The surface this nanobody covers is mostly helical, with small hydrophobic side chains set among charged ones and the target's C-terminal tail at one edge. The target is a putative Se/S carrier protein-like domain-containing protein from Eubacteriales.

Target sequence: MDCLAVYDSGNYTIKMCRHFEKKGYAFEVISLPCKIAHTGCSYCLKFPEEYKDMVVAESKAMNYPVRYLYRVVKGHLKNTYEKIPL

Starting nanobody: QVQLQESGGGLVQAGGSLRLSCAASGFTGPANLLGWYRQAPGKEREFVAWISISGTTYYADSVKGRFTISRDNAKNTVYLQMNSLKPEDTAVYYCARFTRVGGRSDLYWGQGTQVTVSS

Predicted structure:
Amino acid sequence: MDCLAVYDSGNYTIKMCRHFEKKGYAFEVISLPCKIAHTGCSYCLKFPEEYKDMVVAESKAMNYPVRYLYRVVKGHLKNTYEKIPL
Amino acid sequence: QVQLQESGGGLVQAGGSLRLSCAASGFTGPANLLGWYRQAPGKEREFVAWISISGTTYYADSVKGRFTISRDNAKNTVYLQMNSLKPEDTAVYYCARFTRVGGRSDLYWGQGTQVTVSS
């Protein structure tokens, strides 16, 4: 399963993605799904769920804390999103 | 009330080994992650290793194969076995404790212990 981490800005999302890329992790920046977006133009970090504690901890250590965390629940036709408490 | 206490730092020759320990007191429940960061003079603090409650480990590329992180949950202690030490490993090493419980996440730091590797 994948997780989505939402930051305060797209700039933080990109910086965190590059940080993890330098460490050898192939995480992705994607558009925040409309189902969970407050506005239509937000970005989030997508990564395998096994890294969720590392992502949250390192984001705090770098002073770019995650604001929202979601689990992607695969469906046959479309995905749903389960909020994970931080 | 809560404390993280590092020990085991010191001076060692290149190629040598050290074992760092970090004991936690005053915390309730187990940590989701225990880990180590380091900071060399004039540099930013950098990640070294994490270990999860299930025993999954994560390492910085610069220490893979030389350093081993472990935890003893009964003693609330995390260890860092550092082998094949290089002068580039010289830094203050900080213990880190991350918890995520019921919508609240916290990251705690120790005071640091100096590791100096001479050539």

Numbering is sequential, with no antibody scheme. Every structure and binding effect here is computed, and would still need testing at the bench.

The nanobody's CDR3 lies against the target's helix from D53 to A61 and reaches the tail at P85 and L86. Every swap is in the nanobody, and each mutant is compared with the template, our best design so far.

## Mutant 1: F98V+R100L+L107Y

F98 rests on target D53, V56 and A57, and L107 on K60 and A61. R100 forms a salt bridge with target D53 and holds the tail, but sits near the like-charged K52. Replacing all three is predicted to weaken binding greatly. No reliable pose emerges, so we cannot say which lost contact matters.

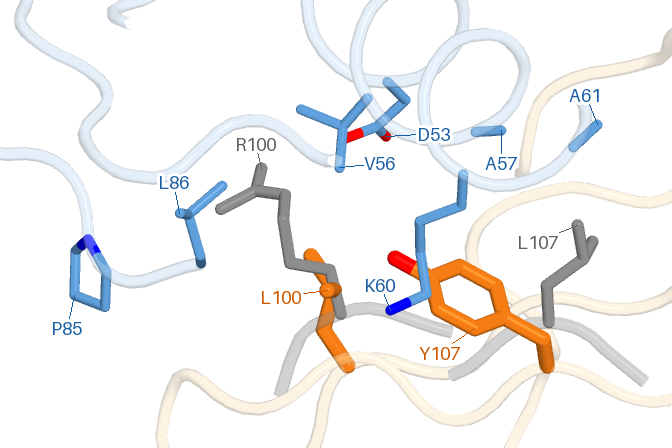
R100L and L107Y overlaid on the template's pose near target D53, K60 and L86, with old side chains gray, new ones orange and target residues blue. Here and below, any dashes link polar atoms that lie close in one sampled model; a bond that most other predictions lack is treated as absent in the text.

## Mutant 2: Y58V+S105Q

In CDR2, Y58 touches target Y51 and M54 and hydrogen-bonds to the backbone of E50. The backbone of S105 bonds to target K60 and L86. This mutant comes out far behind in the prediction, its placement uncertain. Valine may be too short to stand in for tyrosine.

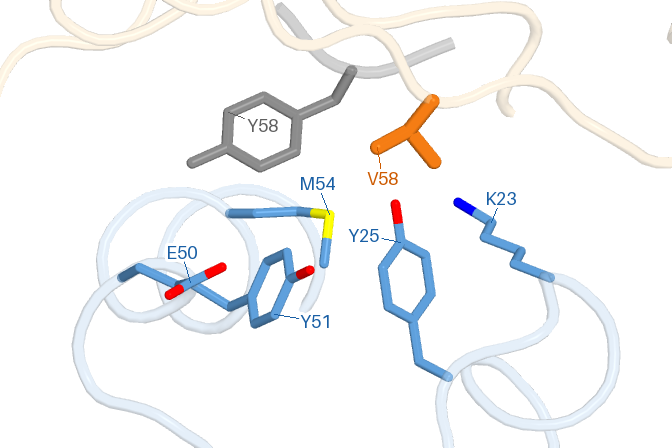
Y58V beside target E50, Y51 and M54.

## Mutant 3: N32G+F98H+G103Y

N32, in CDR1, grazes target D53, G103 brushes the tail, and F98 covers the helix. Predicted binding drops sharply, and no clear pose remains. The more polar histidine may suit target V56 and A57 poorly, though adding and removing glycines could also reshape the loops.

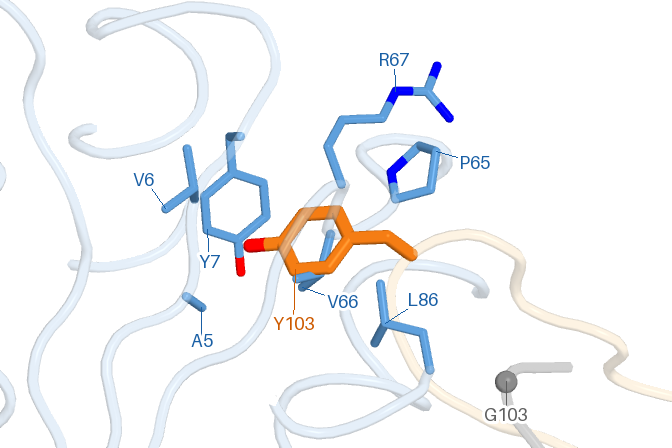
G103Y overlaid on the template's pose near target Y7, R67 and L86.

## Mutant 4: F98V+R100V+R104N

Along with F98 on the helix and R100 at target D53, we change R104, whose backbone pairs with that of target L86. The prediction puts this far behind, without a dependable pose. Two short valines plausibly leave the helix poorly covered.

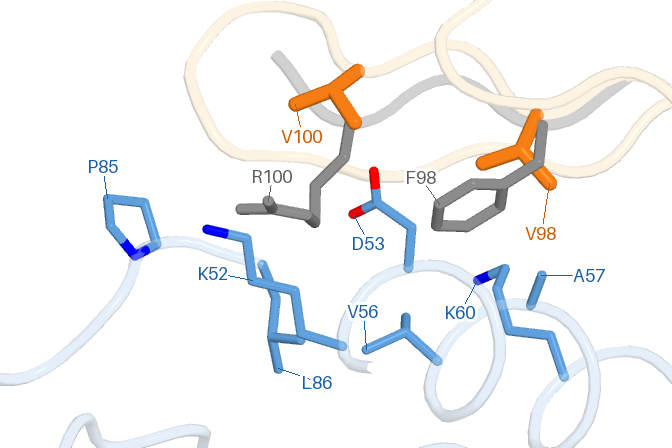
R100V and F98V overlaid on the template's pose near target D53, V56 and L86.

## Mutant 5: N32K+L107A

N32 only skims target D53, while L107 leans on K60 and A61. Binding is predicted to be much weaker, and the complex is unresolved. Alanine may give up packing that a lysine near D53 cannot repay.

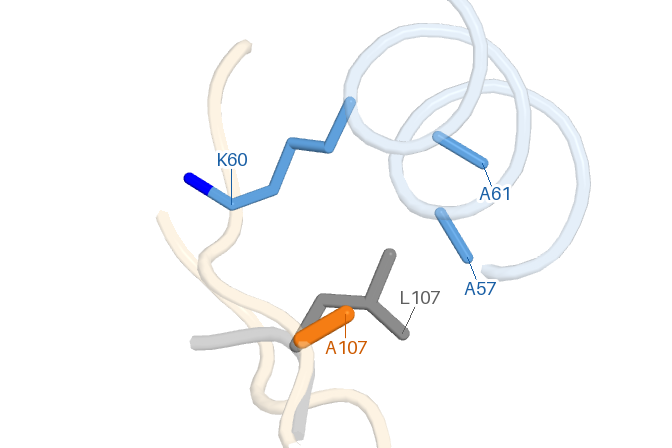
L107A overlaid on the template's pose near target A57, K60 and A61.

## Mutant 6: L33E+R100M

Both L33 and R100 contact target D53. The pair of swaps falls far behind in the prediction. There is no trustworthy pose, but adding a negative charge near an aspartate while removing its positive partner is likely to be costly.

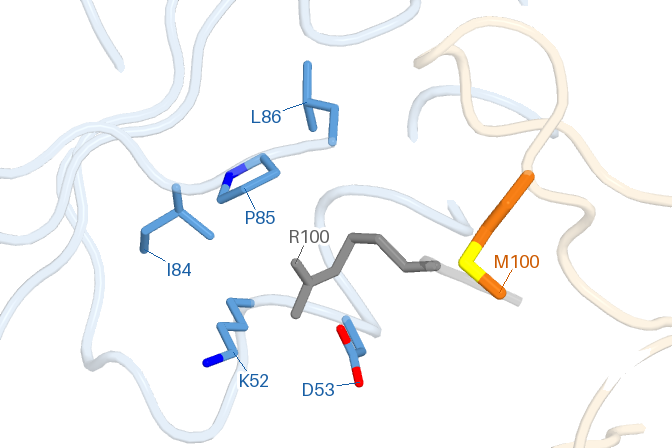
R100M overlaid on the template's pose near target K52, D53 and P85.

## Mutant 7: F98L+L107F

Here F98, over target V56 and A57, trades side chains with L107, over K60 and A61. The exchange is predicted to weaken binding severely and leaves the pose in doubt. Composition is unchanged, which suggests that shape matters at these sites.

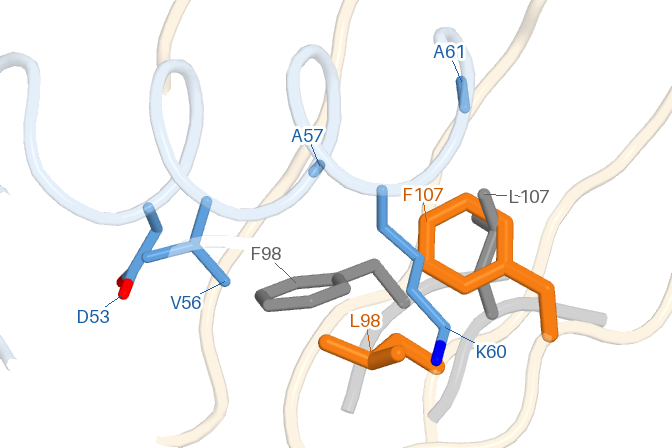
F98L and L107F beside target V56, A57, K60 and A61.

## Mutant 8: L33I+F98T+R104Y

L33 and F98 meet the helix around target D53, and R104 bonds to the tail through its backbone. Computed binding is far poorer, with no settled pose. Losing the ring at 98 is one possible cause.

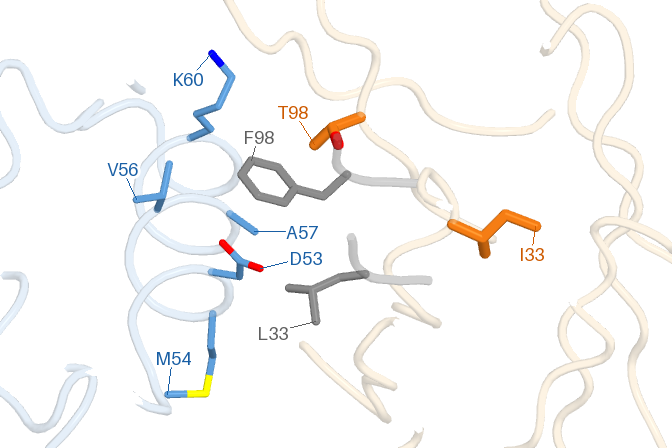
F98T and L33I overlaid on the template's pose near target D53, V56 and A57.

## Mutant 9: G29D+R100W

Our template is still the starting nanobody. G29, in CDR1, has no lasting contact, while R100 pairs with target D53, close to K52. These swaps are predicted to strengthen binding greatly, and the mutant becomes the template.

W100 nestles against target K52, V56, L69, I84 and L86, keeping the hydrogen bond to the backbone of P85. F98 now also reaches target K60, although R104 and S105 lose their backbone bonds to L86. The broad indole probably fills a hydrophobic patch between helix and tail while removing the repulsion from K52. Still, G29D comes with it, so we cannot divide the credit.

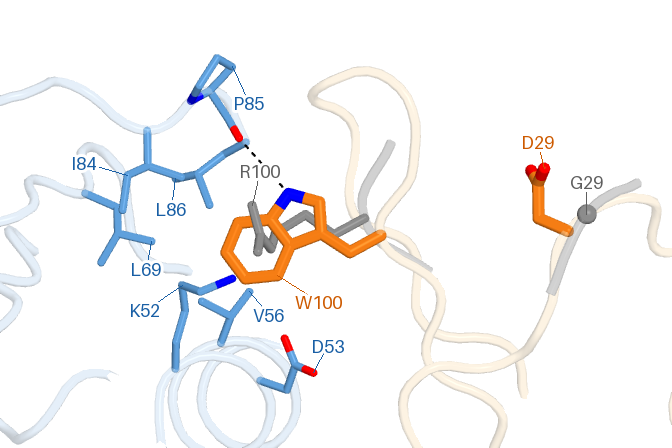
R100W and G29D, with target K52, V56, L69, I84, P85 and L86.

## Mutant 10: F98Y+R104K+S105A

F98 now spans target D53 to K60, R104 grazes L86, and the backbone of S105 bonds to K60. The mutant lands far behind in the prediction and has no reliable pose. Perhaps the helix leaves no room for tyrosine's hydroxyl.

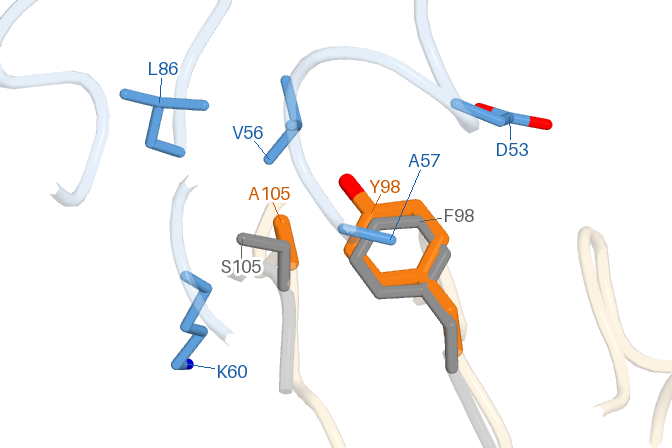
F98Y and S105A beside target V56, A57, K60 and L86.

## Mutant 11: F98W+D106E

F98 lies on the helix, and D106 makes only glancing contact with target K60. We see a large predicted loss and no convincing placement. Tryptophan may be too bulky here, though D106E could contribute.

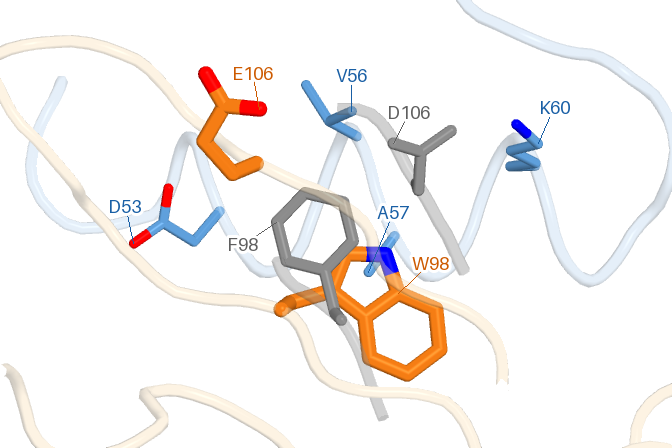
F98W and D106E beside target D53, V56, A57 and K60.

## Mutant 12: N32H+Y58I+W100D

In this template N32 hydrogen-bonds to target D53, Y58 touches target Y25 and M54, and W100 covers the hydrophobic patch. The swaps are predicted to weaken binding drastically. The pose is uncertain, but aspartate seems a poor match for a largely nonpolar site beside D53.

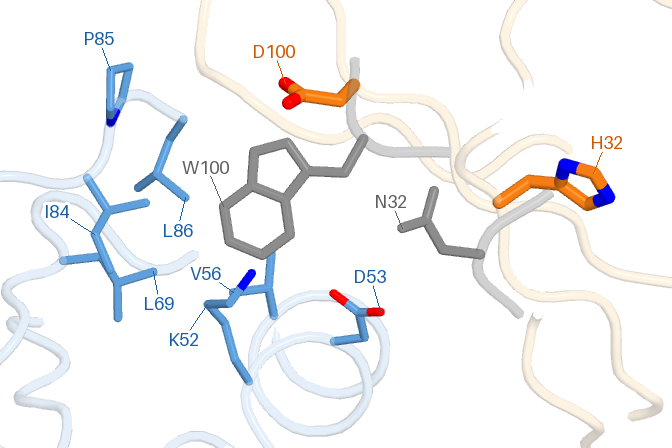
W100D and N32H overlaid on the template's pose near target D53, V56, L69 and I84.

## Mutant 13: I53R+T57R

The nanobody's I53 and T57 sit in CDR2, neither in regular contact with the target. This mutant comes out ahead in the prediction and becomes the template. The arginines find no lasting partners either, so the contacts do not explain the gain.

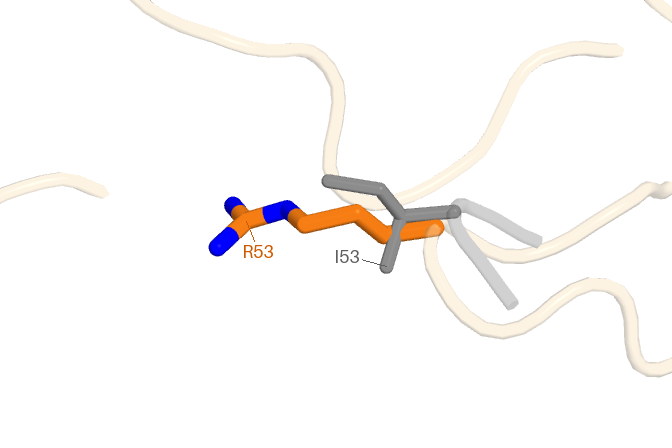
I53R, with no target residue near enough to draw.

## Mutant 14: N32R+F98L

N32 bonds to target D53, and F98 covers D53, V56, A57 and K60. Predicted binding is much weaker. R32 makes a salt bridge with target D53 and bonds to the backbone of L86, and the framework picks up target E58. But L98 keeps only V56 and K60, and W100 loses K52, D53 and V56. The new polar contacts apparently cannot offset the poorer packing.

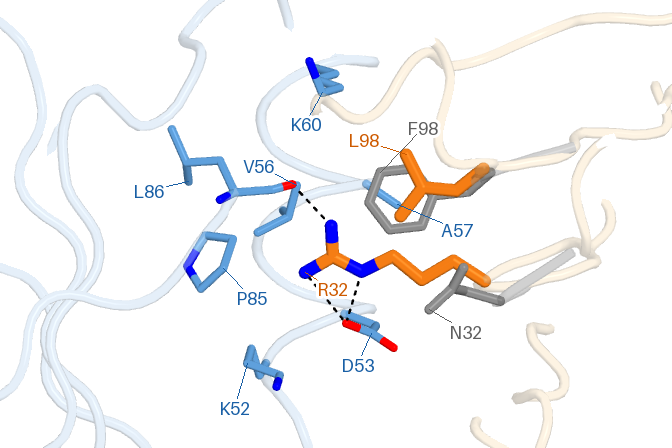
F98L and N32R beside target D53, V56, K60 and L86.

## Mutant 15: N32T+W100I

We change N32, bonded to target D53, and W100, lodged between helix and tail. The result trails the template by a wide margin in the prediction. T32 touches D53 without the hydrogen bond, I100 merely brushes it, and F98 loses target K60. Isoleucine seems too small to span the patch, and new framework contacts with target K23 and E58 do not appear to compensate.

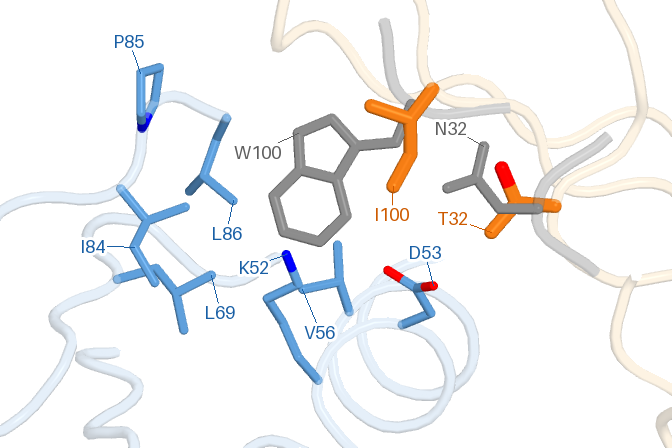
W100I and N32T beside target D53, V56, L69 and I84.

## Mutant 16: L34M+S54D+R104T

L34 in CDR1 and S54 in CDR2 have no persistent target contacts, and R104 skims target L86. Together the swaps are predicted to strengthen binding, and all are kept. M34 and D54 still lack stable contacts and T104 still grazes L86, but the backbone of the nanobody's G103 now bonds to that of L86. The loop may sit better against the tail, though no single swap can be credited.

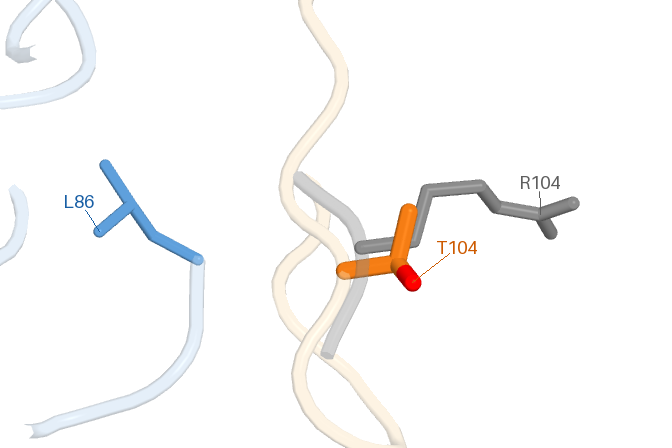
R104T beside target L86.

## What this target wants

The best design is mutant 16, which carries G29D+L34M+I53R+S54D+T57R+R100W+R104T and comes out far ahead of the start in the prediction, with a confidently modelled interface.

Final nanobody: QVQLQESGGGLVQAGGSLRLSCAASGFTDPANLMGWYRQAPGKEREFVAWISRDGTRYYADSVKGRFTISRDNAKNTVYLQMNSLKPEDTAVYYCARFTWVGGTSDLYWGQGTQVTVSS

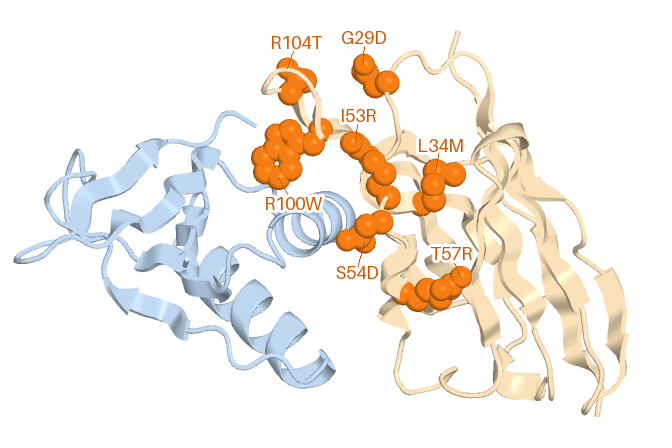
The final complex, with the target pale blue, the nanobody pale orange and side chains that differ from the start as orange spheres.

The predictions favor two aromatic anchors in CDR3. Tryptophan at 100 covers target V56, L69, I84 and L86 and bonds to the backbone of P85. Phenylalanine at 98 fits the helix: every mutant replacing it falls behind, whether the substitute is smaller, larger or more polar, though it is never swapped alone.

Around these, the favored design keeps N32 for a hydrogen bond to target D53, leucines at 33 and 107 against the helix, and Y58 on target M54. Its Y37 and W109 cover target A61, F47 meets target K23, and W50 lies on target A57 and E58. The backbones of G103 and S105 hold target L86 and K60.

The predictions argue against shrinking the anchors, crowding position 107, or trading close packing for a salt bridge. With the anchors in place, the further predicted gains come from swaps at positions with little or no target contact.